# Reshaping a minibinder against wheat ubiquitin-conjugating enzyme E2 2

The starting design was an 80-residue, largely helical minibinder that laid its long first helix across the target, wheat ubiquitin-conjugating enzyme E2 2. Every structure and outcome here was computed, with binding judged from predicted interfaces and never measured.

Target: MSTPARKRLMRDFKRLQQDPPAGISGAPHDNNITLWNAVIFGPDDTPWDGGTFKLTLQFTEDYPNKPPTVRFVSRMFHPNIYADGSICLDILQNQWSPIYDVAAILTSIQSLLCDPNPNSPANSEAARMYSENKREYNRKVREVVEQSWTAD

Starting design: SRERRREVQRLLQRIYQQAQRLIYEAMERGESTIDESALAAIAADAPELAKYFSSEELLRLIQAFFRPFDIRREQMRALR

The predicted pose of the binder on its target:
């Protein structure tokens, strides 16, 4: 029998493929609806423009009462993204709500790319550069954008 | 070029969204593999990508997004 978490994830997937947000794609792994691959495209007219960033989302059977664990697979340089790809974002932590679905999660992460939260530094070098040397920050961001095109 | 990258990104997003639909429909039917002819239809819906990618490269991009599905097994069966 399908669990409540799995039924909710199928509903999230249905809405995602019927009404996909711009620059967002995601799908569960074969025979494991609790593990997803996703792609976030960098927003136009930002240093992230052209980026093709891969993520994984790991859900538990407590979803949607608990958020998934979300990690970038692509190499990132961002104040709120750890070196291991995990993400410091309030809706994935203490501001989670069962109302958020997969589309909302991915859209929030896309928005975070261009709107870093200074109160949640996960990468101190990126946070310092963002505030003190925006030109160098943007250069480093462009490096990871280019890396996103060729990394396996 | 910036314009080329934006066009490629737009076309890749279309491909991935179509792949999402195929995966969803396969899961609704309880299937564990994607029909190879459906993958060919996805590539045909964005012929502009041929300017940037060979058929082999496009297949690899699609397969990378679907890594857990056994597309290669269906592909081998279709070749026989």
């Amino acid at each position: 029998m399908s669990t409540p978490a799995r039924k909710r994830l199928m509903r999230d997937f249905k809405r995602l493929q019927q009404d996909p947000p711009a620059g967002i794609s995601g799908a569960p792994h074969d025979n494991n609806i609790t593990l997803w691959n996703a792609v976030i495209f960098g927003p136009d007219d930002t240093p992230w423009d052209g980026g093709t960033f891969k993520l994984t989302l790991q859900f538990t059977e407590d979803y949607p009462n608990k958020p998934p664990t979300v990690r970038f697979v692509s190499r990132m340089f961002h104040p709120n993204i750890y070196a291991d790809g995990s993400i410091c974002l309030d809706i994935l932590q203490n501001q989670w709500s069962p109302i958020y679905d997969v589309a909302a999660i991915l859209t929030s992460i896309q928005s975070l790319l261009c709107d870093p939260n200074p109160n949640s530094p996960a990468n101190s070098e990126a946070a310092r550069m963002y505030s003190e040397n925006k030109r160098e920050y943007n250069r480093k961001v462009r490096e990871v954008v280019e890396q996103s095109w060729t990394a396996d | 070029s910036r314009e080329r990258r934006r066009e490629v990104q737009r076309l890749l997003q279309r491909i991935y969204q179509q792949a999402q639909r195929l995966i969803y429909e396969a899961m609704e039917r309880g299937e564990s593999t994607i029909d190879e002819s459906a993958l060919a239809a996805i590539a045909a819906d964005a012929p502009e990508l041929a300017k940037y990618f060979s058929s082999e490269e496009l297949l690899r991009l699609i397969q990378a997004f679907f890594r857990p599905f056994d597309i290669r097994r269906e592909q081998m069966r279709a070749l026989r």

At one end of that helix, Arg5 rested against the target's Trp149, and Arg6 formed salt bridges with its Asp45 and Asp49. In the middle, Tyr16 covered the target's Val39 and Phe41, while at the far end Ile23, Tyr24 and Met27 gathered around its Phe13. The binder's fourth helix added Phe65, which lay across the target's strands.

## M27A + S32G

The binder's Met27 reached the target's Met10, Phe13, Pro28 and Ile33, while Ser32, in a loop, grazed the target's Asp30 and Asn31. Shortening both ranked worse than the start, and the candidate could not be placed reliably. Alanine probably left that hydrophobic patch unfilled, though a looser loop may have contributed.

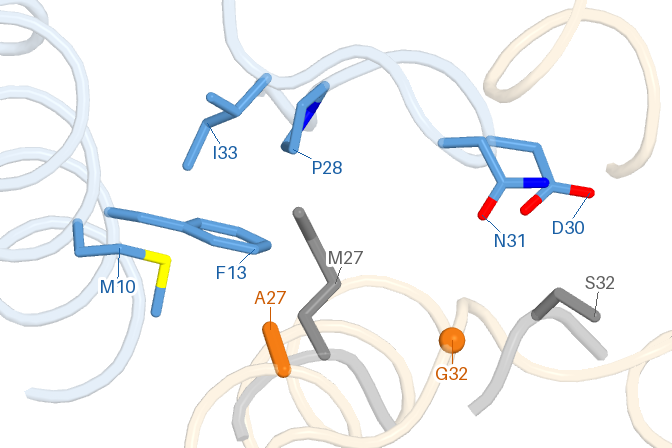
M27A + S32G near the target's Met10, Phe13, Pro28, Asp30, Asn31 and Ile33, with old side chains gray, new ones orange and target residues blue. Dashes in these pictures mark polar contacts in a single prediction; the discussion ignores those that don't recur across predictions.

## R21Q + M27G

This candidate removed the Met27 side chain altogether and changed Arg21, a first-helix residue that only brushed the target's Gln17. It ranked far worse, with no dependable binding mode. Glycine offers no side-chain packing and tends to weaken helices, which makes it the likelier cause.

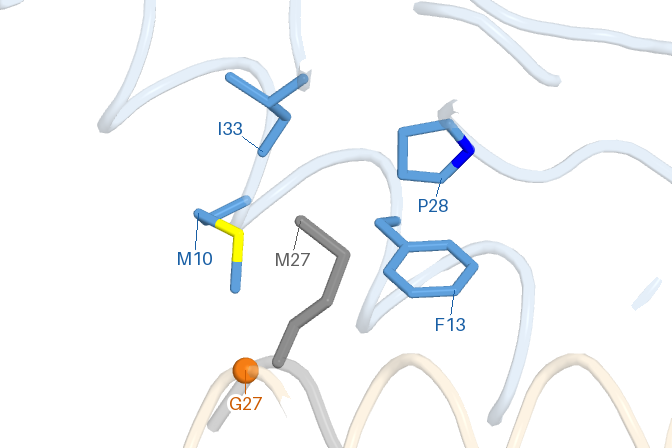
M27G beside the target's Met10, Phe13, Pro28 and Ile33.

## R6P + F69I

Proline replaced Arg6, the partner of the target's Asp45 and Asp49, and isoleucine replaced Phe69, a loop residue with no lasting target contact. The ranking hardly moved. The salt bridges vanished, while Ile69 reached the target's Thr56 and Val73. Either the new packing offset the loss, or neither mattered much.

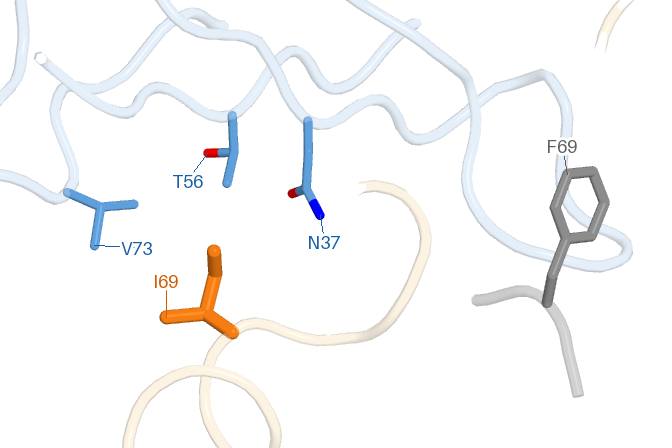
F69I near the target's Asn37, Thr56 and Val73, with the old binder laid onto the new pose.

## Q9Y + M27L + F65I

The binder's Gln9 lay against the target's Phe41 and hydrogen-bonded to the Gly50 backbone. It was mutated along with Met27, in its hydrophobic patch, and Phe65, which covered the target's Ser25, Gly26, Ala27 and Val39. The combination was predicted to impair binding, and its placement was uncertain. Leucine and isoleucine kept the nonpolar character, so shape may matter, but no single mutation could be blamed.

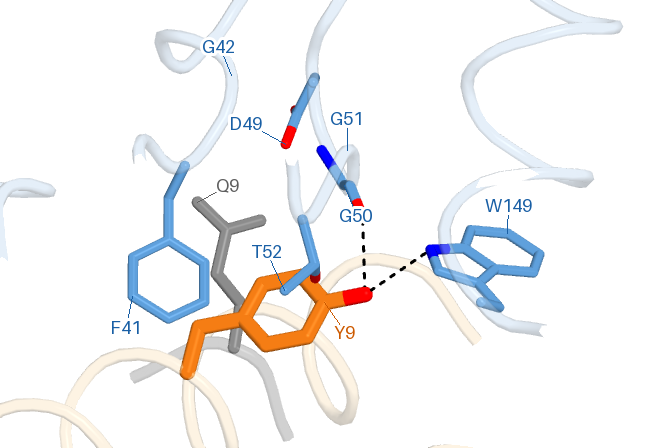
Q9Y near the target's Phe41, Gly50 and Trp149.

## Q13L + Y24L

In the first helix, Gln13 hydrogen-bonded to the backbone of the target's Pro21 and Gly23 and touched Phe41. The binder's Tyr24 spanned the target's Met10, Phe13, Lys14 and Gln17. With leucine at both positions, the candidate ranked worse.

Leu13 kept only the Phe41 contact, and Leu24 reached only Phe13 and Lys14. A new salt bridge from the binder's Glu28 to the target's Lys14 apparently did not make up for the lost hydrogen bonds and aromatic surface.

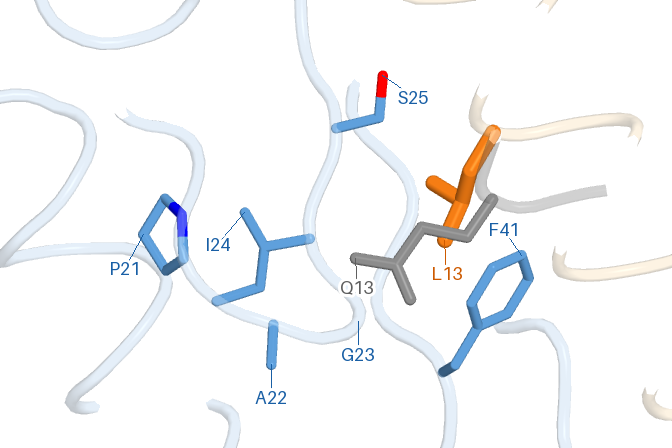
Q13L beside the target's Pro21, Gly23 and Phe41.

## R5K + Q13L + Y16N

Q13L returned, with mutations at Arg5, which leaned on the target's Trp149, and Tyr16, which covered its Val39 and Phe41. Together they were predicted to destabilize the complex severely, and no convincing pose emerged. Small, polar asparagine seemed a poor substitute for a ring over that hydrophobic surface, although its effect was not isolated.

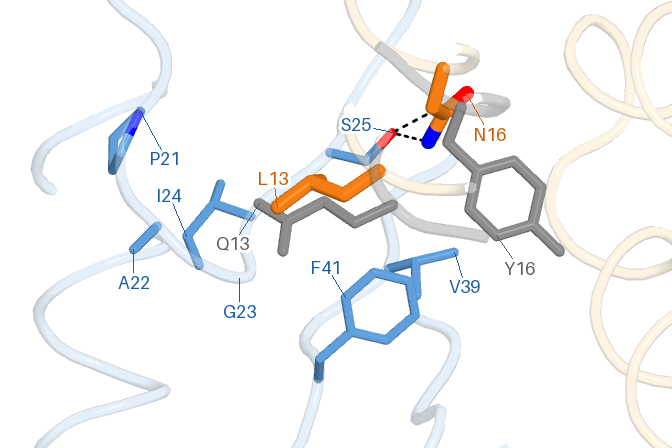
Q13L + Y16N near the target's Gly23, Val39 and Phe41.

## L12I + Y24E + F69V

Here the binder's Tyr24, spread over the target helix bearing Phe13, became glutamate. Leu12, which skimmed the target's Phe41, and the unengaged Phe69 changed too. The candidate ranked far worse and had no trustworthy pose. Glutamate might have paired with the target's Lys14, but probably could not replace the ring's packing.

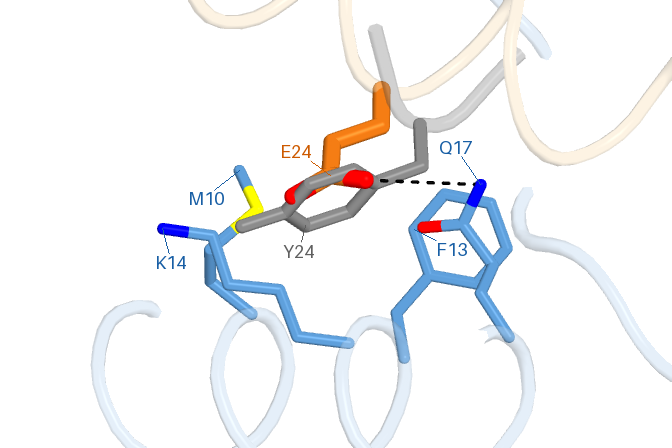
Y24E facing the target's Met10, Phe13, Lys14 and Gln17.

## Q13R + Q17Y

These mutations lay a helical turn apart, at Gln13, with its hydrogen bonds to the target's Pro21 and Gly23, and Gln17, which touched the target's Pro20. The pair was predicted to improve binding and became the best design so far.

The pose shifted. Arg13 kept contact with the target's Phe41, while Tyr17 lay against Ile24, Ser25 and Phe41 and hydrogen-bonded to the Ile24 backbone. The binder's Tyr24 lost the target's Met10, and Phe65 lost Ser25. Tyrosine plausibly suited this strand edge by offering both a ring and a hydroxyl, though arginine may share the credit.

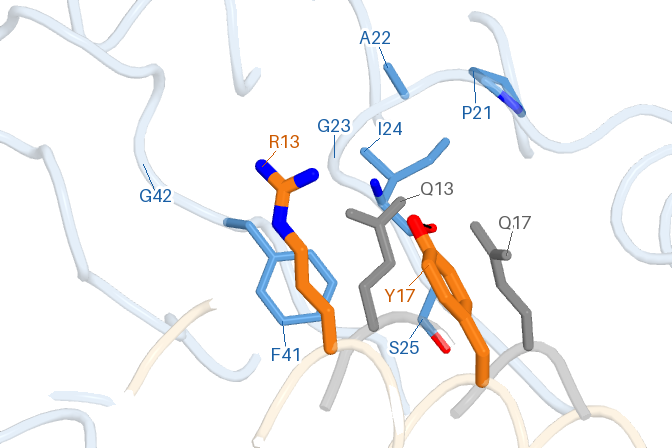
Q13R + Q17Y near the target's Pro21, Gly23, Ile24, Ser25 and Phe41.

## Q9N + Y16Q

In the new pose, the binder's Gln9 touched the target's Phe41 and Gly50 and hydrogen-bonded to the backbone of Gly42 and Gly51. Tyr16 still covered the target's Val39 and Phe41. Mutating both ranked far worse than the best design so far, leaving the binding mode unresolved. As with Y16N, swapping the ring for an amide was a plausible cause.

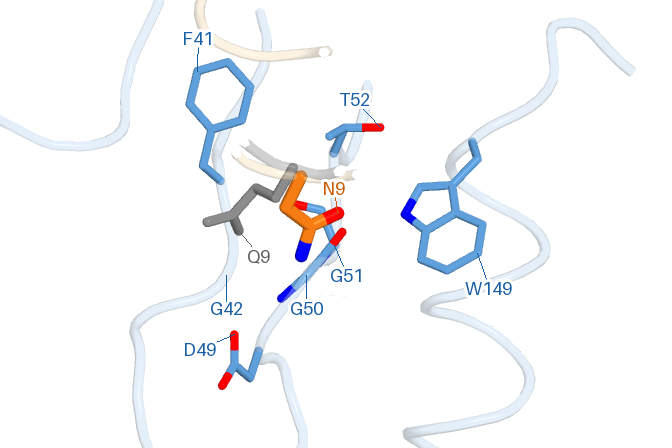
Q9N near the target's Phe41, Gly42, Gly50 and Gly51, with the variant laid onto the earlier design's pose.

## Q9M + L12W + R60E

This candidate altered Gln9 again, together with Leu12, now nestled against the target's Thr52 and Trp149, and Arg60, a fourth-helix residue that grazed the target's Ala151. Predicted binding was badly impaired.

Met9 touched the target's Gly50 and Trp149 without the former hydrogen bonds, Trp12 merely brushed Phe41, and Glu60 made no lasting contact. The pose moved: the binder's Arg13 gained a salt bridge to the target's Asp44, but Tyr17 lost Phe41 and Gln20 lost Gly26. Tryptophan may have been too bulky for leucine's niche.

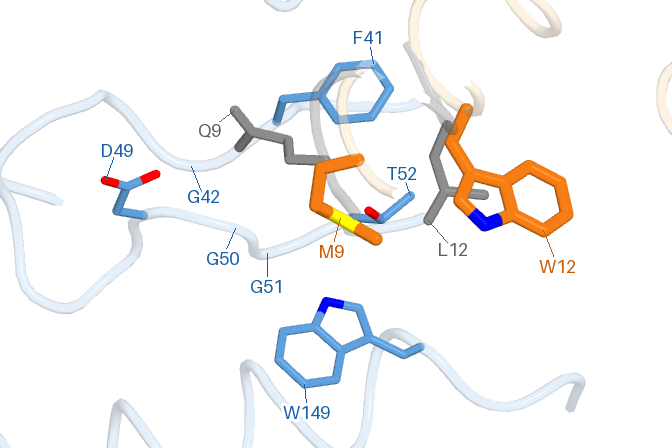
Q9M + L12W near the target's Phe41, Gly50, Thr52 and Trp149.

## L12N + F66M + R72H

Besides Leu12, with its contacts to the target's Thr52 and Trp149, this candidate changed the binder's Phe66 and Arg72, which lightly touched the target's Asn37 and Asp152, respectively. It ranked worse.

Neither Asn12 nor His72 held a contact, though Met66 met the target's Asp30 through packing and a backbone hydrogen bond. The binder's Tyr17 gained a hydrogen bond to the target's Gly23, while Gln20 lost Gly26 and Phe65 lost Val39. The loss of hydrophobic packing probably outweighed the gains.

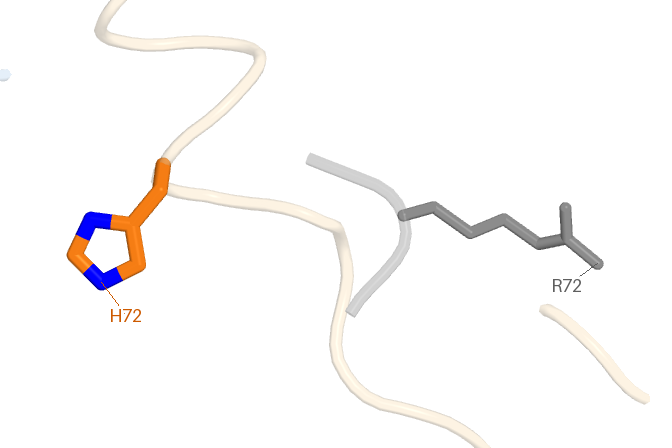
R72H, with the old binder laid onto the new pose and no target residue close enough to be drawn.

## V8I + F53M

Val8 in the binder's first helix and Phe53 in a loop both rested against the target's Trp149. Their replacements were predicted to stabilize the complex, and this became the best design so far. Ile8 kept the contact, Met53 only skimmed the ring, and the binder's Leu61 gained the target's Ala151. The slightly larger isoleucine may have fitted the tryptophan more snugly, but the mutations were not separated.

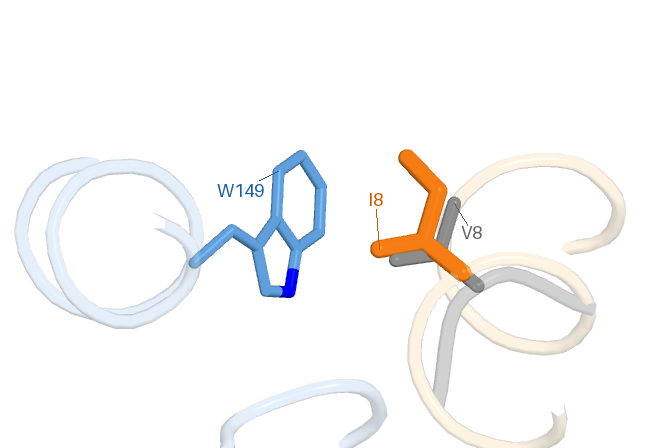
V8I beside the target's Trp149.

## A64S + F66L + R67G

These binder positions clustered at the end of the fourth helix. Ala64 and Arg67 hydrogen-bonded through their backbones to the target's Asn37, and Phe66 brushed His29 and Asn37. The candidate ranked better, so all three mutations were carried forward.

Ser64 retained its hydrogen bond, Leu66 and Gly67 only grazed Asn37, and the binder's Tyr17 lost its packing against the target's Ile24. These contacts did not explain the gain.

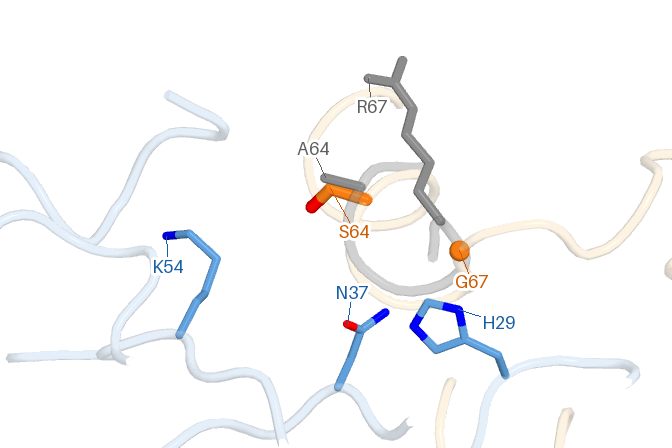
A64S + R67G near the target's His29, Asn37 and Lys54.

## L61I + P68G

From the fourth helix, Leu61 touched the target's Lys54, Trp149, Thr150 and Ala151, while Pro68 in the following loop lay against the target's His29. Mutating both left predicted binding essentially unchanged, and neither was kept. Ile61 retained only Thr150 and Ala151, and Gly68 just brushed Asp30, suggesting that the lost contacts contributed little.

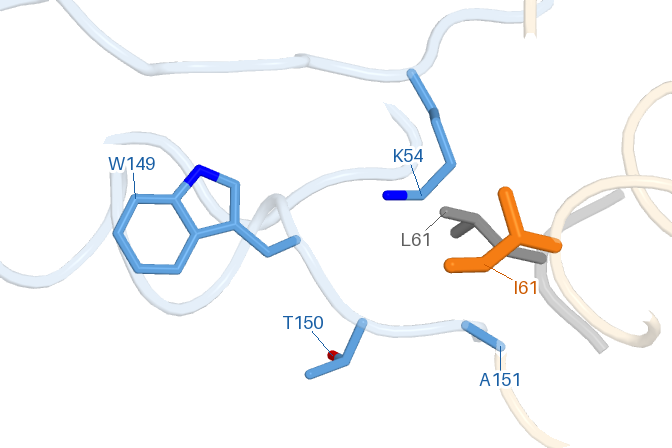
L61I beside the target's Lys54, Trp149, Thr150 and Ala151.

## M53F + P68G

Phenylalanine returned in place of Met53, which skimmed the target's Trp149, and Pro68, beside the target's His29, again became glycine. This candidate ranked level with the best design so far and did not replace it. Phe53 regained firm contact with Trp149, and the binder's Phe69 settled against His29, perhaps covering for the proline.

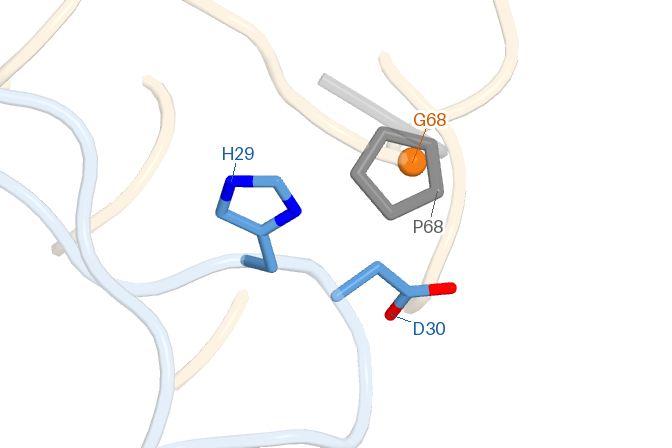
P68G near the target's His29 and Asp30.

## Q9G + A19L

The binder's Gln9, touching the target's Phe41, Gly50 and Thr52 and hydrogen-bonded to Gly42 and Gly51, lost its side chain. Ala19, which made no lasting target contact, became leucine. The predicted stability of the complex stayed about the same, and the pair was not retained.

Gly9 only grazed Gly50, and Leu19 stayed unengaged. However, the binder's Arg13 formed a salt bridge with the target's Asp44, and Tyr16 gained contacts with Ser25 and Thr52. Neighbors may have compensated, so the earlier setbacks could not simply be attributed to losing Gln9's hydrogen bonds.

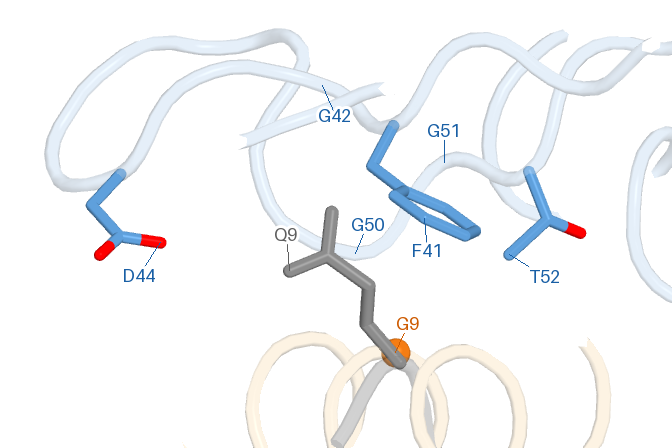
Q9G near the target's Phe41, Gly42, Asp44, Gly50, Gly51 and Thr52.

## A43L + M53F + L61I

Mutations at Met53 and Leu61, both bordering the target's Trp149, were joined by one at Ala43, a second-helix residue without steady target contact. Again the ranking was about the same, and nothing was carried forward. Leu43 stayed unengaged, Phe53 met the target's Trp149 and Thr150, Ile61 kept only Thr150, and the binder's Gln9 lost Thr52. This edge of the interface seemed to tolerate different hydrophobic arrangements.

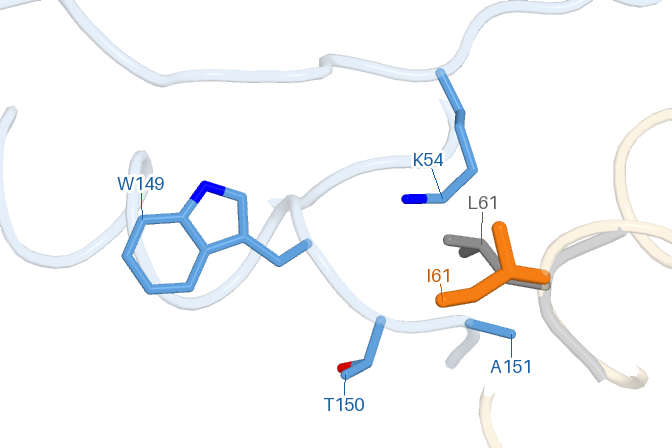
L61I near the target's Lys54, Trp149, Thr150 and Ala151.

## The final design and what the target wants

The best design overall carried V8I + Q13R + Q17Y + F53M + A64S + F66L + R67G. It ranked far better than the start, and its interface was predicted with confidence.

Final design: SRERRREIQRLLRRIYYQAQRLIYEAMERGESTIDESALAAIAADAPELAKYMSSEELLRLIQSFLGPFDIRREQMRALR

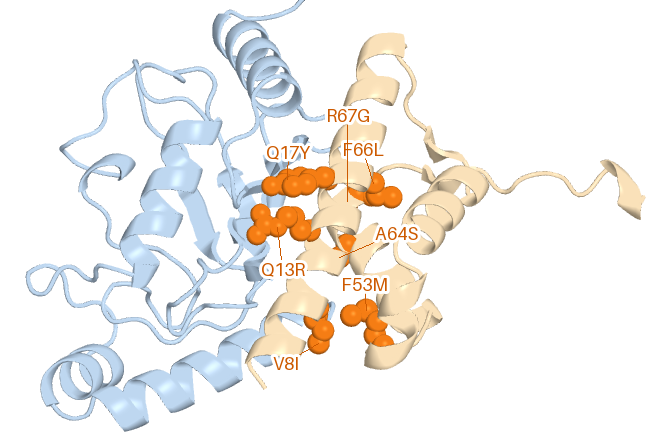
The whole final complex, with the target pale blue, the binder pale orange and side chains that differ from the start as orange spheres.

The predictions favored a long helix linking three hydrophobic patches on the target. Around the target's Phe13, they favored methionine at binder position 27 and tyrosine at 24, alongside Ile23. Over the target's Val39 and Phe41, they favored tyrosines at 16 and 17 with arginine at 13, flanked by Phe65 and by Gln20, which hydrogen-bonded to the target's backbone. Against the target's Trp149, they favored medium-sized aliphatic side chains, Ile8 and Leu12. Binder positions 6, 53, 61 and 68 looked more forgiving, and position 9 tolerated glycine.

The predictions argued against shrinking Met27, replacing Tyr16 with an amide or Tyr24 with leucine or glutamate, and putting a bulky or polar residue at position 12. Because every candidate combined mutations, these preferences remained inferences.